# Mutations in a nanobody modelled against a Bacillales helix-turn-helix domain protein

The starting design was a 116-residue nanobody (VHH), modelled lying across a helix and a strand of its target, a helix-turn-helix domain protein from Bacillales. All structures and effects described here came from computer predictions, not from measurement.

Target sequence: MVFSEVIKKALETNGITPSELARKTGYSAQYIGDVLKGHRRWNETTLTKACDVLGLEIVIVQKPNADKVS

Starting nanobody: QVQLQESGGGLVQAGGSLRLSCVASGRSISNNLVVWFRQAPGKERKFVAAIFDNIELYAESVKGRFTISRDNAKNTVHLQMNSLKPEDTAVYYCHSYDARTGASYWGKGTQVTVSS

Modelled complex:
Amino acid sequence: MVFSEVIKKALETNGITPSELARKTGYSAQYIGDVLKGHRRWNETTLTKACDVLGLEIVIVQKPNADKVS
Amino acid sequence: QVQLQESGGGLVQAGGSLRLSCVASGRSISNNLVVWFRQAPGKERKFVAAIFDNIELYAESVKGRFTISRDNAKNTVHLQMNSLKPEDTAVYYCHSYDARTGASYWGKGTQVTVSS
């Protein structure tokens, strides 16, 4: 859900619609719509492609014992 | 209600540094998405950097120069801006989003002016 909000805000500032994002990433408009609405989880591949389209870089800080987040 | 107050803006020469702060009052923002946007005169607001959980995002134009960080004990998010360029001149806004409630809040903005 948080990734969805970040990507929505970046789409707005870039003037890119969700349909354009789908076209540029190669995913269906339905799939992109579902992840942006939070009905479907982002995975690393989808998020990376969306960020590439939007000119964003992701930095992930590994937590100790990354198998669980409280 | 959450109130956000940005500070740390000002006039700086190209190549210089500034550290922006976004202090929240009312409720904790430690679990919120916090985003820095900037808006140059006559232009649309643009995404600069975001932080949530253990994840940071940066616009390509600021990567390697800006660093976002969070100090949850002080309910504050910072934007360290290094190697500033005239094109970084803008009003910088702090935005907080609570994914649990859908509530979002904006600060009033702080002016950053980078002279050559």

Residues are numbered sequentially along each chain, not by an antibody scheme. Nanobody residues L33, F37, F47, F52, I55, L57, H95 and Y97 met the target helix between V2 and T13. CDR2 and the adjoining framework ran alongside the target strand, forming backbone hydrogen bonds with target G55, E57, V59 and V61, while nanobody D53 made a salt bridge with target K63. Each design was made from, and compared with, the best sequence so far, called the parent sequence.

## Design 1: E56→L

Nanobody E56, in CDR2, shared a backbone hydrogen bond with target V59. Replacing it with leucine left predicted binding about the same, and the mutation was not kept. L56 preserved the bond and packed against target V59 and V61. Leucine suits these nonpolar neighbours, but the added packing brought no evident gain.

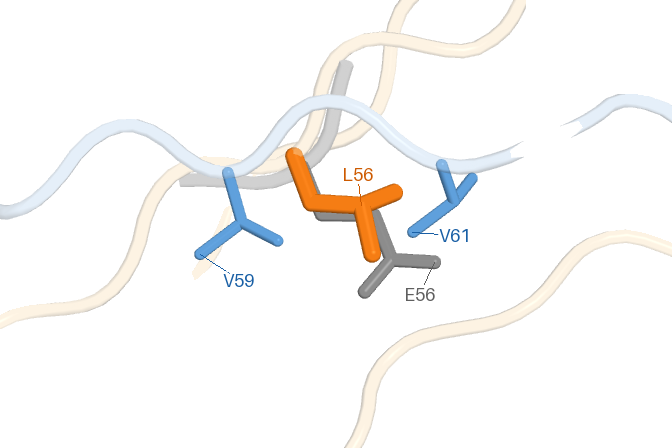
E56→L beside target V59 and V61, with the old side chain in gray, the new one in orange and target residues in blue. In every panel, a dashed line is a polar contact in that particular model; the description keeps to bonds found in a majority of the models.

## Design 2: N54→H/E56→L

This design paired the same leucine with histidine at CDR2 position 54, where asparagine hydrogen-bonded to the backbone of target V61 and lay against V61 and K63. The pair was expected to reduce affinity and was dropped. The model could not place it reliably. Because E56→L alone was neutral, histidine was the likelier cause, perhaps fitting the strand edge less well than the compact asparagine amide.

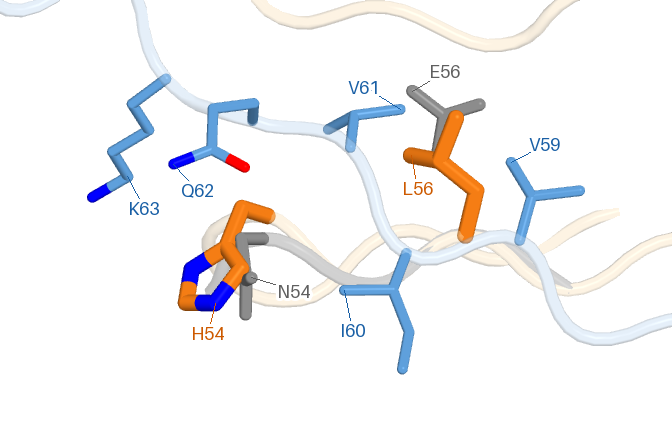
N54→H/E56→L near target V59, V61 and K63.

## Design 3: Y58→H

In CDR2, Y58 paired its backbone with target E57 and rested on target V59. The histidine variant ranked about level with the parent sequence, which was retained. H58 kept the backbone bond but lost the packing, suggesting that the contact with V59 contributed little by itself.

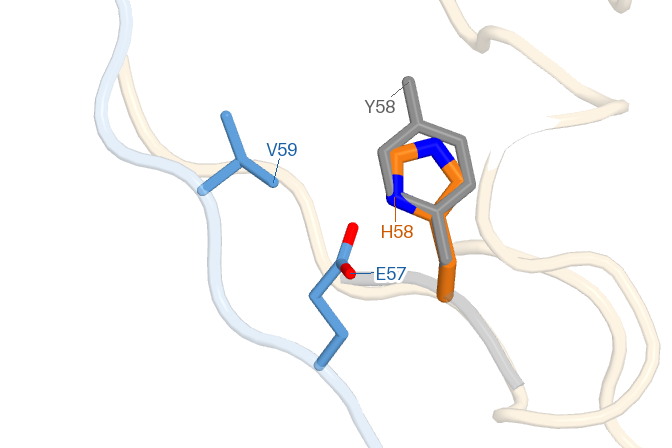
Y58→H beside target E57 and V59.

## Design 4: F52→I

F52 of CDR2 packed against V2 and F3 at the start of the target helix. Isoleucine here was predicted to diminish binding and was not adopted. No dependable pose emerged. Although still hydrophobic, a shorter, branched side chain may not cover this patch as a flat phenyl ring does.

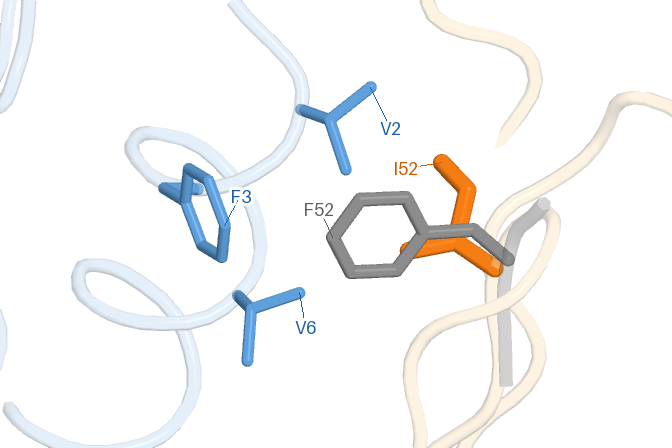
F52→I near target V2, F3 and V6.

## Design 5: Y97→R

The CDR3 residue Y97, which lay against target E5, became arginine. This design ranked worse and was discarded, and its position on the target was uncertain. Arginine could in principle pair with E5, but it removed the ring and brought a positive charge near target K9, either of which may have been costly.

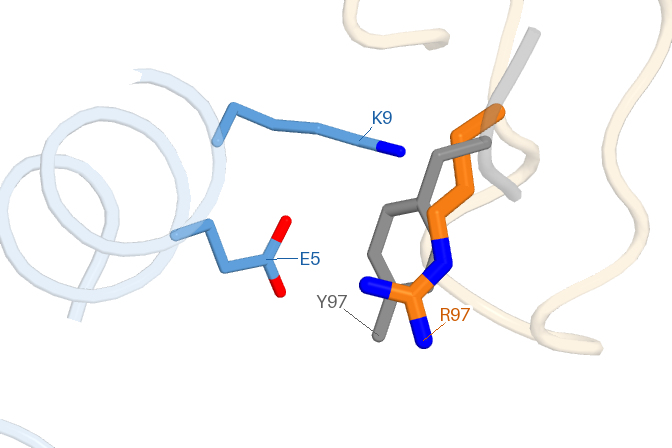
Y97→R near target E5 and K9.

## Design 6: N54→L/Y58→L

Two CDR2 residues along the target strand became leucine: N54, bonded to target V61, and Y58, bonded to target E57 and touching V59. The result was expected to be a weaker binder and was set aside. It lacked a reliable pose, and neither mutation was tested alone. Leucine has no side-chain hydrogen-bonding group, so losing the N54 amide was one plausible cause.

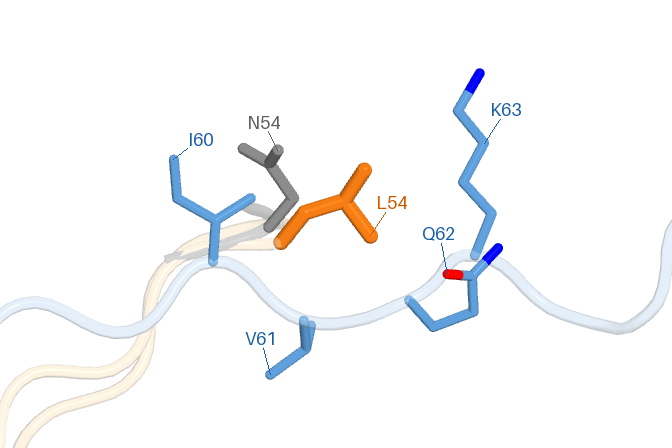
N54→L near target I60, V61, Q62 and K63.

## Design 7: L33→V

L33, in CDR1, sat against V2, E5 and V6 of the target helix. Shortening it to valine was expected to reduce affinity, so leucine stayed. The model did not settle on a binding arrangement. Valine may have been too short to reach the same helix surface.

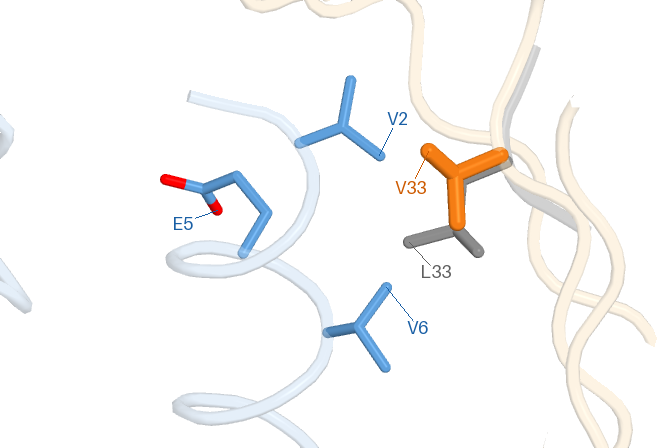
L33→V near target V2, E5 and V6.

## Design 8: L33→E/D53→R

Glutamate replaced L33 on the target helix, and arginine replaced D53, the CDR2 salt-bridge partner of target K63. This combination ranked far worse and was rejected. No trustworthy pose was obtained. Both mutations could have set like charges together, E33 near target E5 and R53 near target K63, but their effects could not be separated.

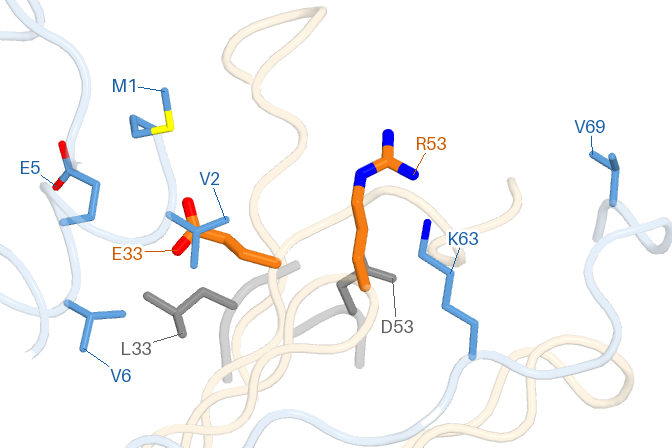
L33→E/D53→R near target V2, E5, V6 and K63.

## Design 9: L33→F

Here the leucine touching target V2, E5 and V6 was enlarged to phenylalanine. The mutation was predicted to diminish binding and was not carried forward. Placement was again uncertain. With both a smaller and a larger hydrophobic residue disfavoured, this site appeared to select for leucine's size and shape.

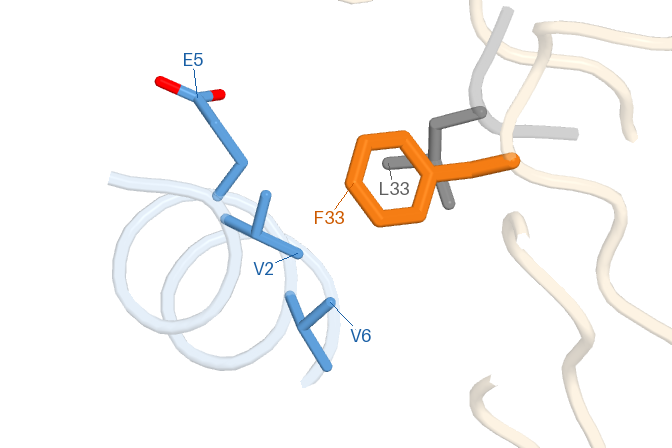
L33→F near target V2, E5 and V6.

## Design 10: F52→A

Alanine removed the CDR2 ring that covered target V2 and F3. A weaker binder was predicted, and the parent sequence was unchanged. The model offered no convincing pose. As with isoleucine, the likely cost was poorer coverage of the hydrophobic end of the helix.

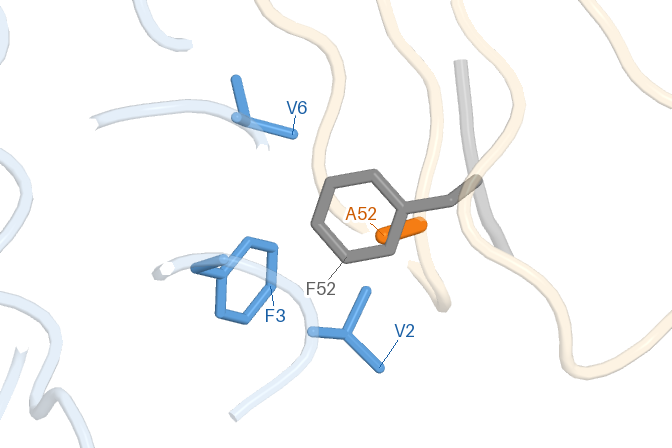
F52→A near target V2, F3 and V6.

## Design 11: E56→V

Valine was placed at position 56, where glutamate paired through its backbone with target V59. It ranked worse, was not retained and could not be positioned with confidence. The contacts did not explain this, since leucine was tolerated and valine usually suits strands. Branching close to the backbone may have fitted poorly at this particular site.

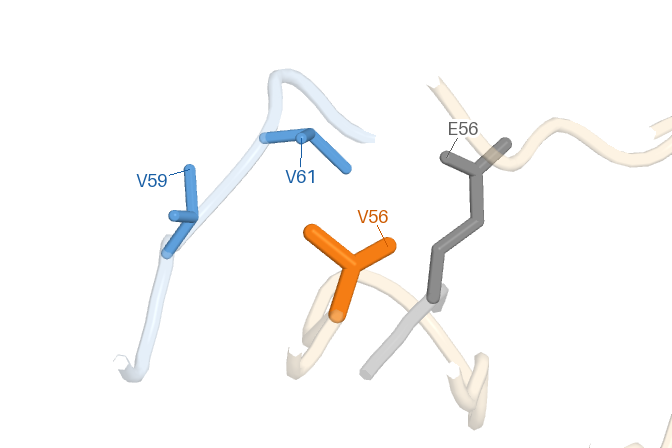
E56→V beside target V59 and V61.

## Design 12: I55→V/L57→F

In CDR2, I55 packed on target F3, and L57 on target V6 and I58. Exchanging them for valine and phenylalanine was expected to enhance affinity, and this design became the parent sequence. V55 only grazed target F3 and I58 to I60, whereas F57 reached F3 as well as V6 and I58. Nanobody F47 also gained packing and a backbone hydrogen bond with target T13. The ring may have filled the hydrophobic space between helix and strand, with valine making room, though neither mutation was isolated.

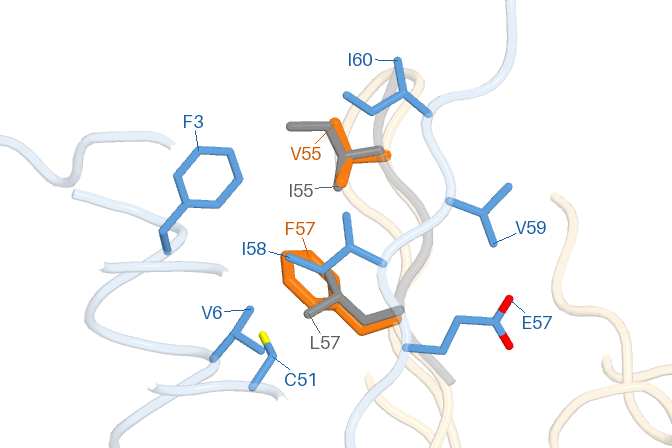
I55→V/L57→F near target F3, V6, I58, V59 and I60.

## Design 13: A59→E/A99→I

Two nanobody alanines at the margins were replaced: A59 of CDR2, which brushed target G55 and L56, and A99 of CDR3, which brushed target V2. Together the mutations were predicted to boost binding, and both entered the parent sequence. The new contacts remained light, E59 with the same residues and I99 with V2 and E5. Elsewhere, nanobody Y97 gained a hydrogen bond to target E5 and packing on K9, while L33 lost its packing on E5 and F47 its packing on T13. A small resettling on the helix may explain the gain, which could not be assigned to either mutation.

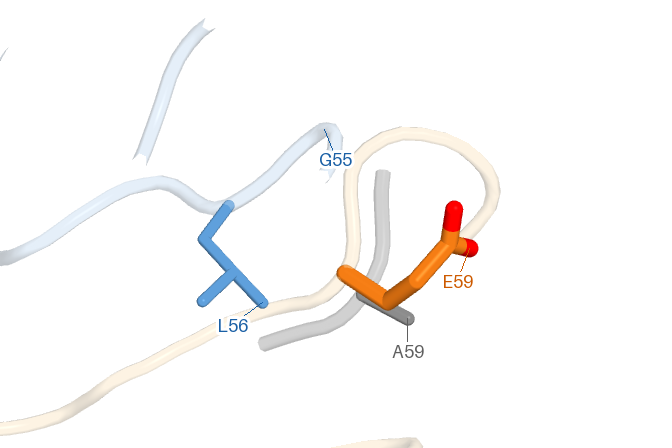
A59→E beside target G55 and L56.

## Design 14: L33→E/D53→E

Glutamate was introduced at both L33, now packed on target V2, V6 and K9, and D53, still paired with target K63. The design was expected to be a much weaker binder and was abandoned. It had no reliable pose. Since E53 kept its negative charge, and design 8 also contained E33, a carboxylate against the target valines was the likelier problem, although the longer acid at 53 may have contributed.

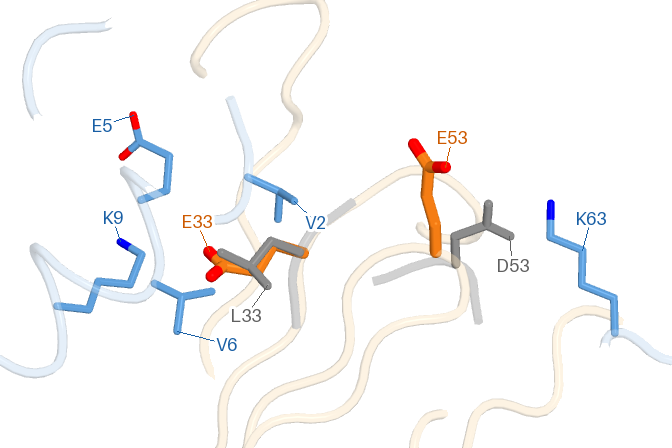
L33→E/D53→E laid onto the parent sequence's pose, near target V2, E5, V6, K9 and K63.

## Design 15: F57→Y/Y97→Q

Nanobody F57 lay against target F3, V6 and I58, while Y97 hydrogen-bonded to target E5 and packed on E5 and K9. With tyrosine and glutamine in their places, predicted binding diminished sharply, and neither was kept. The complex could not be modelled with confidence. A hydroxyl in the hydrophobic site at 57, the missing ring at 97, or both could have been responsible.

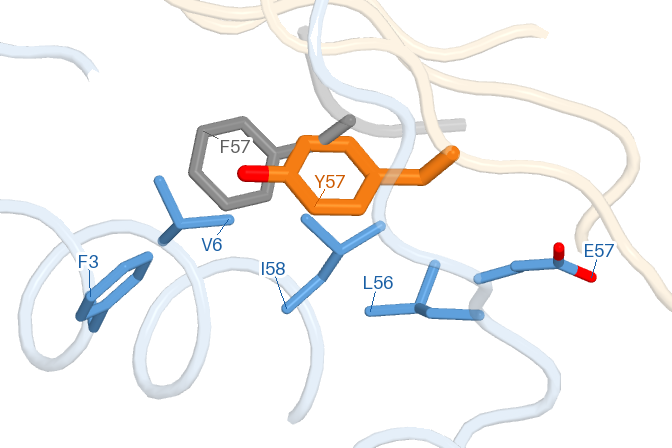
F57→Y near target F3, V6, L56, E57 and I58.

## Design 16: F52→Y/Y58→L

In the parent sequence, F52 now packed on target V2 alone, and Y58 still paired with target E57 and touched V59. The double mutant ranked worse and was not pursued. Y52 kept the V2 contact, and L58 kept the backbone bond but no longer packed on V59. That same loss was harmless in design 3, so the contacts did not explain the decline. Either the added hydroxyl or the absence of a ring at 58 may have mattered.

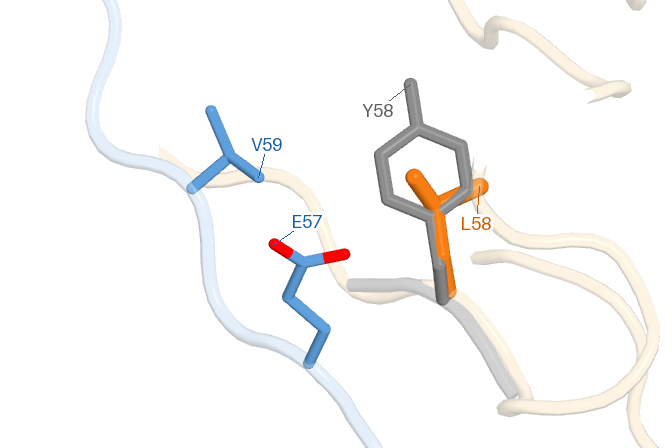
Y58→L beside target E57 and V59.

## Design 17: D53→L/Y97→G

Leucine replaced the aspartate paired with target K63, and glycine replaced the tyrosine lying on target E5 and K9. These mutations were expected to reduce affinity greatly and were discarded. Neither new residue held a persistent contact, and nanobody H95 lost its hydrogen bond and packing with target K9. Disrupting both the strand and helix sides of the interface probably accounted for the size of the effect.

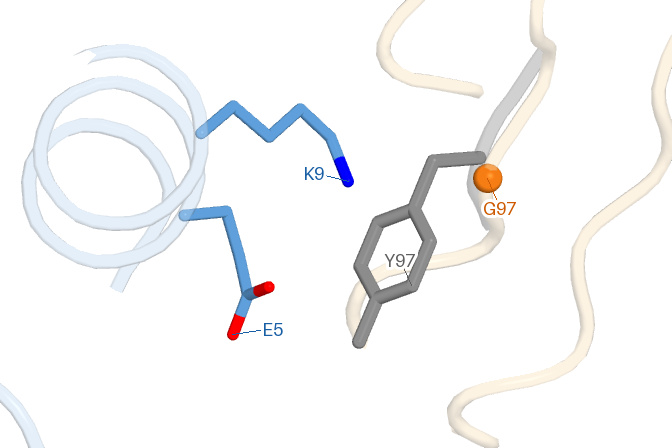
Y97→G near target E5 and K9.

## Design 18: H95→Q

H95, in CDR3, hydrogen-bonded to target K9 and packed against it. Glutamine was predicted to boost binding and was taken into the parent sequence. Q95 retained the hydrogen bond without the packing. Its flexible, neutral amide may accept a bond from lysine with better geometry than the rigid imidazole.

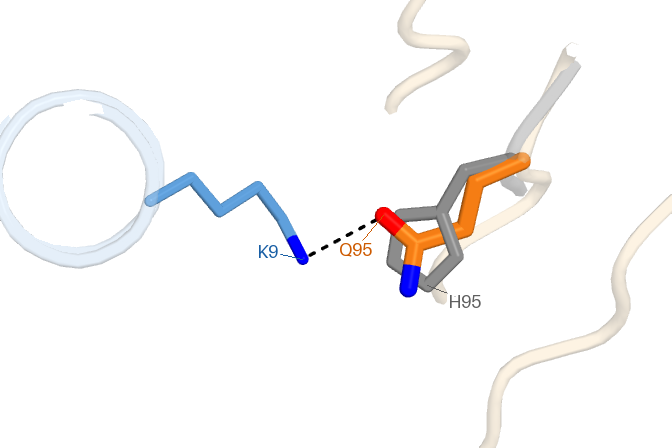
H95→Q beside target K9.

## The best design and the target's preferences

Design 18 was the best overall, carrying I55→V/L57→F/A59→E/H95→Q/A99→I. It ranked far better than the starting design, and its predicted interface was moderately confident.

Final nanobody: QVQLQESGGGLVQAGGSLRLSCVASGRSISNNLVVWFRQAPGKERKFVAAIFDNVEFYEESVKGRFTISRDNAKNTVHLQMNSLKPEDTAVYYCQSYDIRTGASYWGKGTQVTVSS

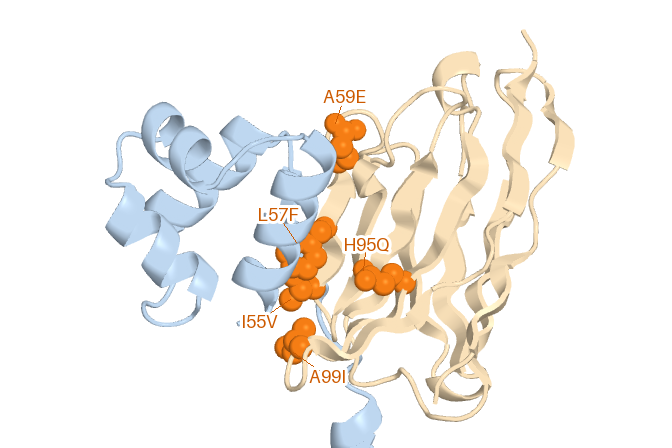
The whole final complex, with the target in pale blue, the nanobody in pale orange and side chains that differ from the start as orange spheres.

The predictions favoured closely fitted hydrophobic residues over target V2, F3, V6 and I58: leucine at nanobody position 33, phenylalanine at 52, and phenylalanine at 57 together with valine at 55. Target E5 and K9 were best served by neutral hydrogen-bonding partners, tyrosine at 97 and glutamine at 95. Framework F37 and F47 also covered the helix but were never varied, and E59 and I99 were favoured as a pair at the margins.

Along the target strand, the best model kept backbone pairing through nanobody positions 54, 56, 58 and 60, with asparagine at 54 and aspartate at 53 facing target K63. Leucine at 56 and histidine at 58 were tolerated without benefit. The predictions argued against resizing L33, removing the ring at 52, or placing valine at 56 or arginine at 97. Mostly on the evidence of paired mutations, they also discouraged an acid at 33, hydroxyls on the rings at 52 and 57, leucine at 58, and replacing D53, N54 or Y97.